Biochemist: The target is a TIGR02444 family protein from Hahella, possibly a single domain of it. The site spans a helix, its flanking loops and the C-terminal end of the chain.

The target sequence is: MSDKWLTYVNENLFFAKLQLQWKDTSSTVAEKQCASRAALRFLQQAYVGFLNELAEQRRIKVKVETLADLEGQLEVESPEVISMKLAAAQSDSWLAQLLKQFGEISRPRKNETPQNENIIAATSAPYAMELAVMLESMQAFINEMREHSFEW

The starting binder, a nanobody, is: QVQLVESGGGLVQAGGSLRLSCAASRRGSIIYAMAWFRQAPGKEREFVAKIRWRGGSTTYGDSVKGRFTISRDKGKNTVYLQMDSLKPEDTAVYYCAAKAVSTDYRVGTITEYWGQGTQVTVSS

Structural biologist: All structures and binding effects here are computed, not measured. Numbering runs sequentially along each chain rather than following an antibody scheme.

Biochemist: Does mutating binder alanine 33 to leucine and glycine 55 to serine improve on the start?

Structural biologist: Yes, predicted binding improves, making this the current lead. In CDR1, Leu33 rests against target Trp152, as alanine did. In CDR2, Gly55 had no stable contact, whereas Ser55 hydrogen-bonds to target Glu77, including through the backbone. Either mutation could be responsible.

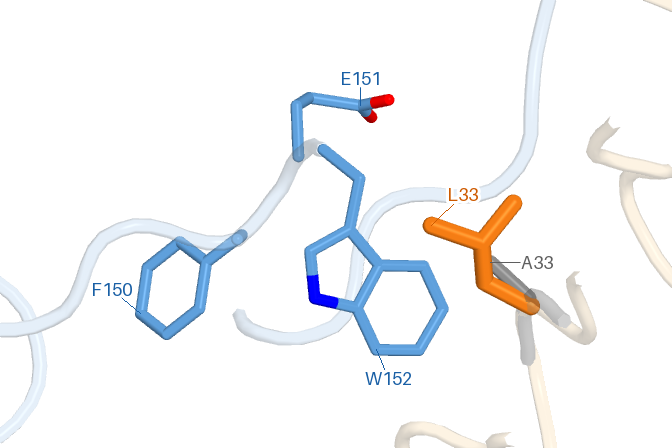
Alanine 33 to leucine, with the old side chain gray, the new one orange, and target Phe150, Glu151 and Trp152 blue. Only one of the repeated predictions is pictured each time, with dashes for its possible hydrogen bonds; the text follows the consensus of the predictions, so the two can differ.

Biochemist: True or false: changing binder arginine 106 to lysine leaves binding about equal?

Structural biologist: False; it is predicted to bind better and becomes the lead. This CDR3 arginine paired with target Asp92 at the start, but neither residue holds a contact in this comparison. The benefit may be indirect: binder Leu33 gains contact with target Glu151, and binder Trp53 a backbone hydrogen bond to target Glu77.

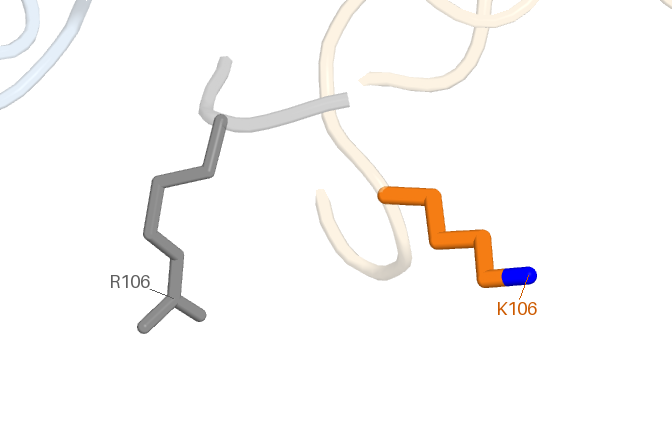
Arginine 106 to lysine, with the old binder overlaid on the new pose and no target residue near enough to draw.

Biochemist: Is binder threonine 109 to arginine predicted to strengthen binding?

Structural biologist: No, it appears comparable, so the lead stays. Both residues only graze target Glu144 from CDR3, and the added charge forms no salt bridge.

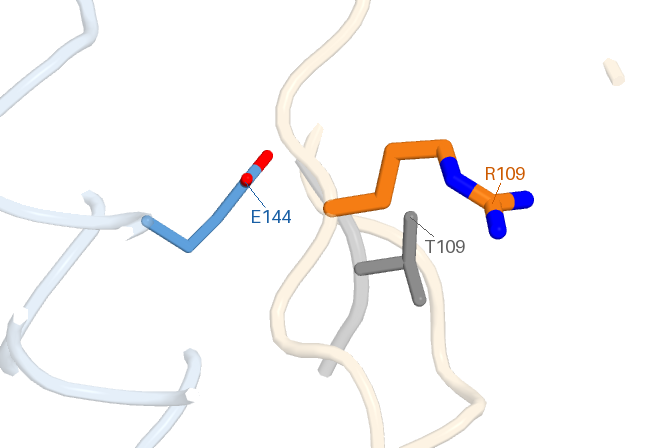
Threonine 109 to arginine, beside target Glu144.

Biochemist: Is binder leucine 33 to tyrosine, with isoleucine 110 to valine, an improvement?

Structural biologist: No, it is a large predicted step backward. Leu33 touched target Glu151 and Trp152, while Ile110 in CDR3 lay against target Pro79, Met145 and Phe150. The variant cannot be placed reliably, so crowding by tyrosine and lost hydrophobic contact from valine are only possibilities.

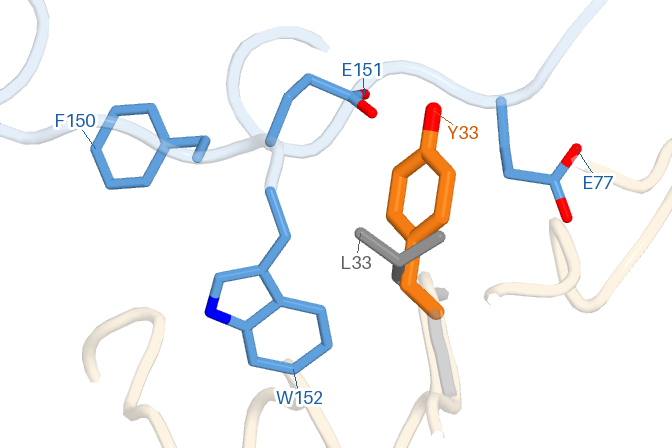
Leucine 33 to tyrosine, overlaid on the earlier pose with target Glu77, Phe150, Glu151 and Trp152.

Biochemist: Suppose I claim binder serine 55 to tyrosine makes little difference. True or false?

Structural biologist: False; modelled binding is far worse. Tyrosine leans on target Val76 and Glu77 but loses serine's backbone hydrogen bond to Glu77. The ring may keep the loop from approaching closely enough.

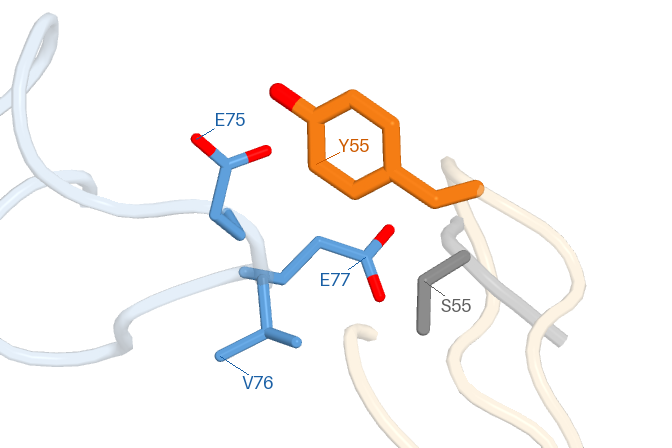
Serine 55 to tyrosine, near target Glu75, Val76 and Glu77.

Biochemist: Does binder tyrosine 32 to histidine, plus alanine 35 to leucine, strengthen predicted binding?

Structural biologist: No, it appears far weaker. In CDR1, Tyr32 touched target Pro79 and hydrogen-bonded to the target's Phe150 backbone, while Ala35 met target Trp152. No dependable arrangement emerges for the variant. Leucine might crowd the tryptophan, but this round cannot separate the mutations.

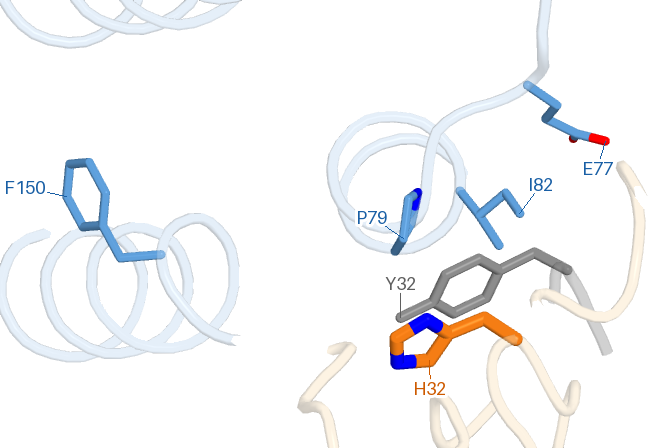
Tyrosine 32 to histidine, with target Glu77, Pro79, Ile82 and Phe150.

Biochemist: Would binder glutamate 112 to isoleucine improve on the lead?

Structural biologist: No, the prediction is a major setback. Glu112 in CDR3 both touched and hydrogen-bonded to target Trp152. Isoleucine's side chain cannot make that bond, which may be why the variant has no convincing placement.

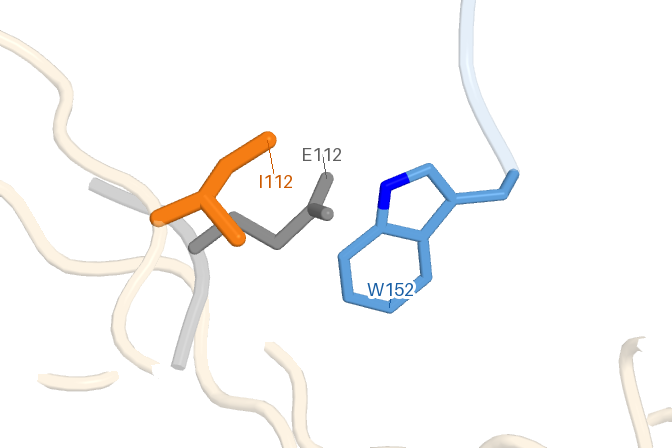
Glutamate 112 to isoleucine, beside target Trp152.

Biochemist: True or false: binder tyrosine 32 to arginine, with valine 101 to glycine, matches the lead?

Structural biologist: False; computed binding is far worse, and the pose is uncertain. Val101 in CDR3 nestled against target Pro79, Ile82 and Ser83. Glycine removes that side chain, while arginine replaces the ring beside Pro79 with a charge. Either could spoil this largely hydrophobic contact.

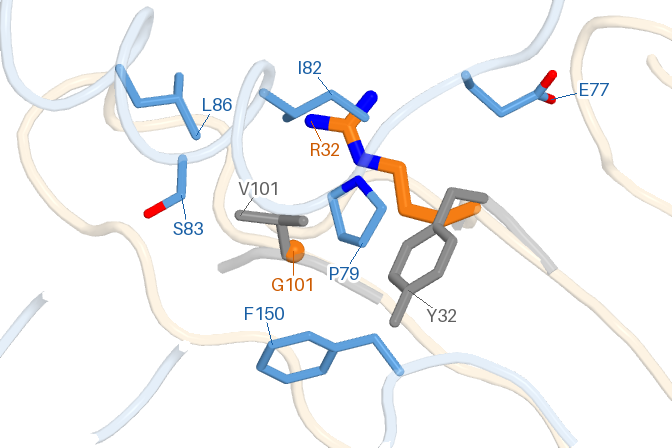
Tyrosine 32 to arginine and valine 101 to glycine, overlaid on the earlier pose near target Pro79, Ile82, Ser83 and Leu86.

Biochemist: Is binder tyrosine 32 to valine expected to bind more strongly?

Structural biologist: No, it looks comparable and is not kept. Valine loses the hydrogen bond to target Phe150 but retains target Pro79 and adds Ile82. Hydrophobic contact seems sufficient here, even without a ring.

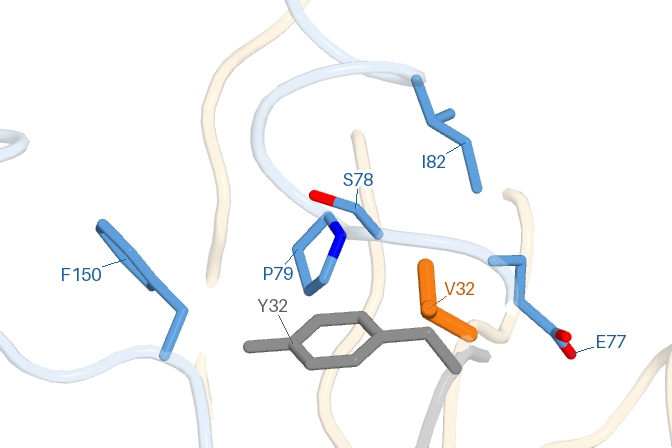
Tyrosine 32 to valine, near target Pro79, Ile82 and Phe150.

Biochemist: Is binder glutamate 112 to tryptophan an improvement?

Structural biologist: No, predicted binding falls sharply, with no trustworthy pose. Like isoleucine, tryptophan lacks glutamate's hydrogen-bond acceptors, suggesting that hydrophobic bulk cannot replace a polar partner for target Trp152.

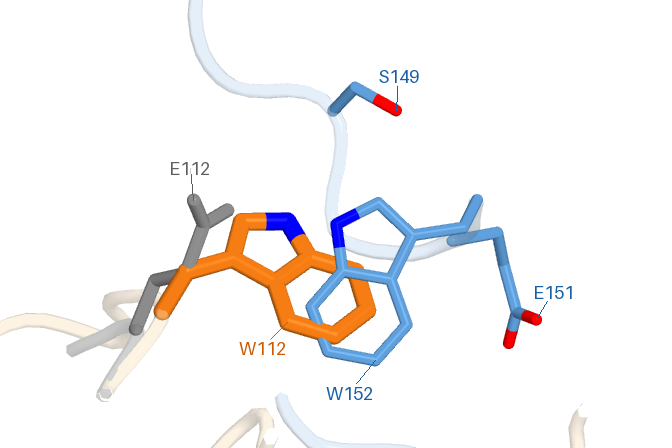
Glutamate 112 to tryptophan, overlaid on the earlier pose with target Ser149, Glu151 and Trp152.

Biochemist: True or false: binder arginine 52 to lysine leaves binding about the same?

Structural biologist: False; it is predicted to bind worse. Lysine preserves this CDR2 position's salt bridge to target Glu151 but loses contact with target Val76, so charge alone seems insufficient.

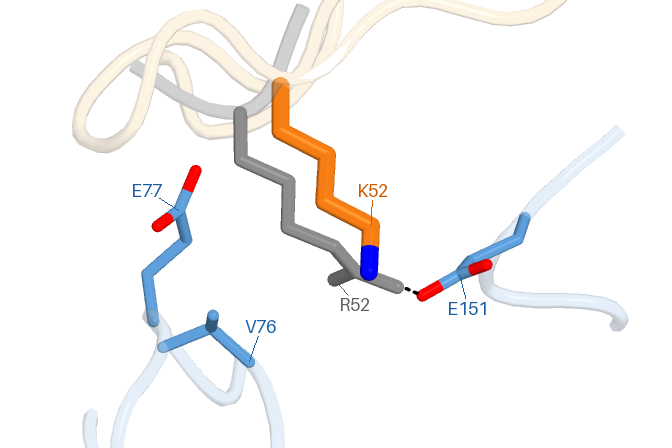
Arginine 52 to lysine, with target Val76, Glu77 and Glu151.

Biochemist: Does binder lysine 50 to asparagine give stronger modelled binding?

Structural biologist: No, it appears weaker. From CDR2, Lys50 formed a salt bridge with target Glu151 and a hydrogen bond to the target's Trp152 backbone. Neutral asparagine only brushes Trp152, probably for lack of reach.

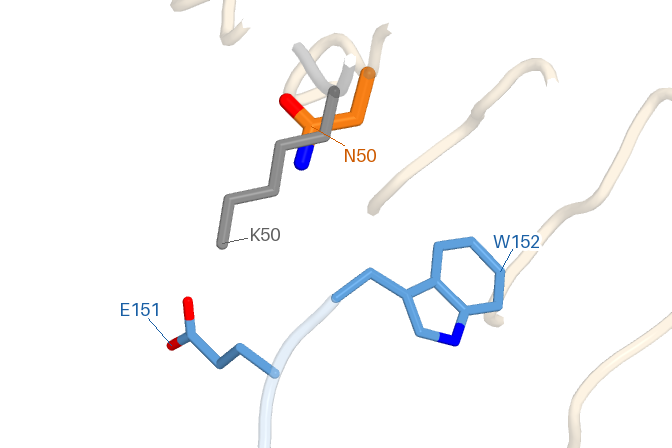
Lysine 50 to asparagine, beside target Glu151 and Trp152.

Biochemist: Does binder leucine 33 to phenylalanine improve things?

Structural biologist: No, it is a big step backward in the prediction. Leucine fitted against target Glu151 and Trp152, whereas this variant finds no reliable position. Together with the tyrosine round, that suggests too little room for a ring.

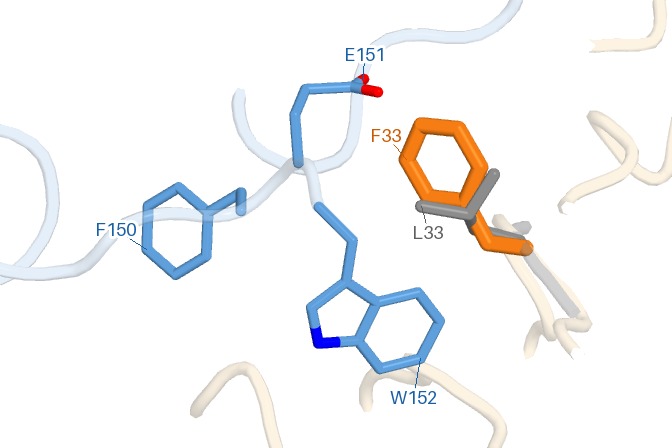
Leucine 33 to phenylalanine, overlaid on the earlier pose with target Phe150, Glu151 and Trp152.

Biochemist: True or false: binder arginine 52 to tyrosine binds about as well as the lead?

Structural biologist: False; predicted binding is far better, and it becomes the current lead. Tyrosine keeps contact with target Val76 and adds Glu77, although binder positions 50 and 52 both lose their salt bridges to target Glu151. Elsewhere, binder Ile30 gains target Leu86, and binder Tyr105 gains target Ala87 and Gln90. As the lysine variant suggests, covering Val76 may matter more here than charge.

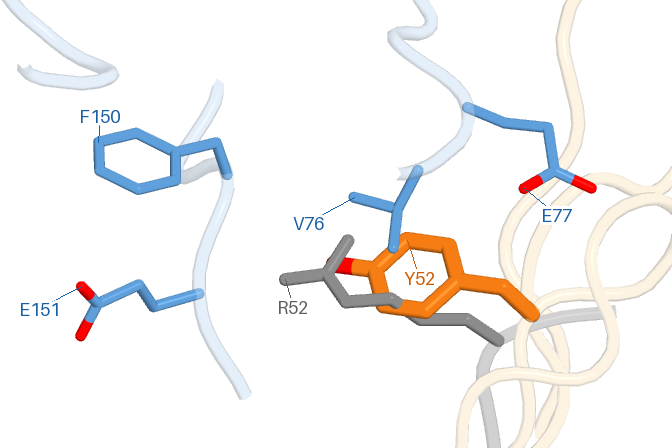
Arginine 52 to tyrosine, with target Val76, Glu77, Phe150 and Glu151.

Biochemist: Is binder arginine 54 to proline predicted to bind more strongly?

Structural biologist: No, it appears much weaker. This CDR2 position still touches target Glu77 but loses its backbone hydrogen bond to it. Proline lacks an amide hydrogen and restricts loop shape, either of which could explain that.

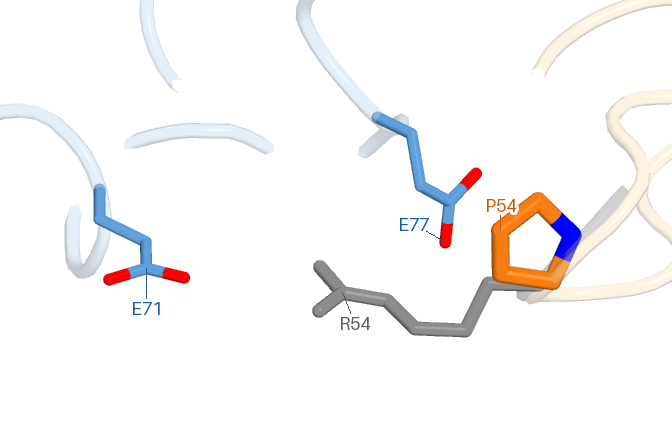
Arginine 54 to proline, near target Glu71 and Glu77.

Biochemist: Is binder tyrosine 32 to phenylalanine, with leucine 33 to alanine, an improvement?

Structural biologist: No, it is a predicted step backward. Phe32 keeps contact with target Pro79 and Ile82, and Ala33 with target Trp152, so the local contacts do not explain it. Farther away, binder Tyr105 loses target Ala87, Gln90 and its hydrogen bond to Asp92. Neither mutation can be blamed alone.

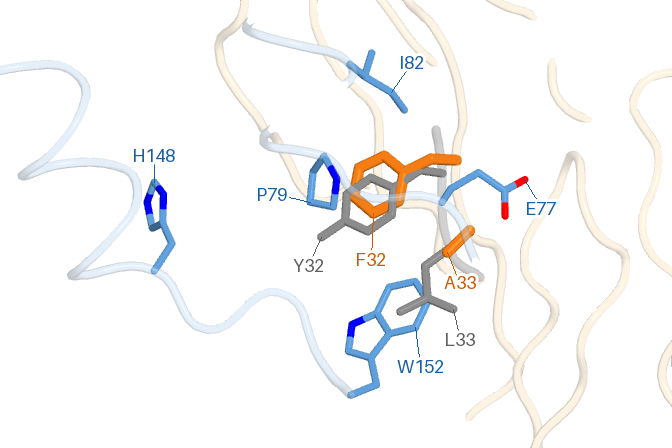
Tyrosine 32 to phenylalanine and leucine 33 to alanine, near target Pro79, Ile82 and Trp152.

Biochemist: Which design comes out best?

Structural biologist: The one carrying alanine 33 to leucine, arginine 52 to tyrosine, glycine 55 to serine and arginine 106 to lysine. It has a confidently modelled interface and is predicted to bind far better than the start.

Its sequence is: QVQLVESGGGLVQAGGSLRLSCAASRRGSIIYLMAWFRQAPGKEREFVAKIYWRSGSTTYGDSVKGRFTISRDKGKNTVYLQMDSLKPEDTAVYYCAAKAVSTDYKVGTITEYWGQGTQVTVSS

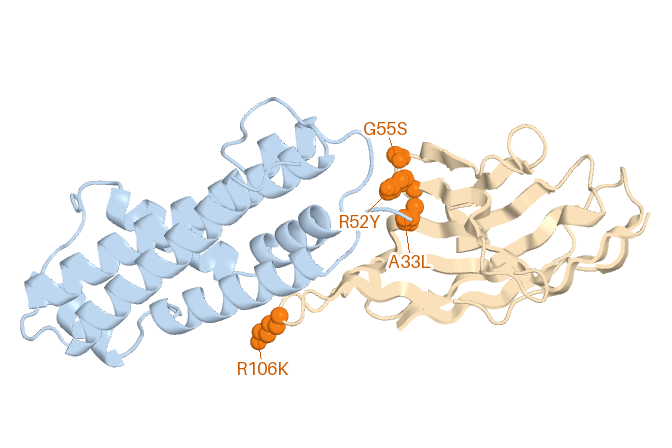
The whole final complex, with the target pale blue, the binder pale orange and the mutated side chains as orange spheres.

Biochemist: So what does this target want from a binder?

Structural biologist: The predictions favor surrounding target Trp152 with binder Leu33, Ala35, Phe37, Ala97, Lys99 and Glu112, with an aliphatic side chain at 33 and a hydrogen-bond acceptor at 112. At target Val76 and Glu77, they favor binder Tyr52 and backbone hydrogen bonds from binder Arg54 and the small Ser55.

Along the target helix from Pro79 to Ala87, they favor hydrophobic contact from binder Ile30, Tyr32, Val101, Tyr105 and Ile110, with valine tolerated at 32. In the binder, they argue against aromatic rings at 33 or 55, proline at 54, hydrophobic replacements at 112, lysine at 52 and asparagine at 50.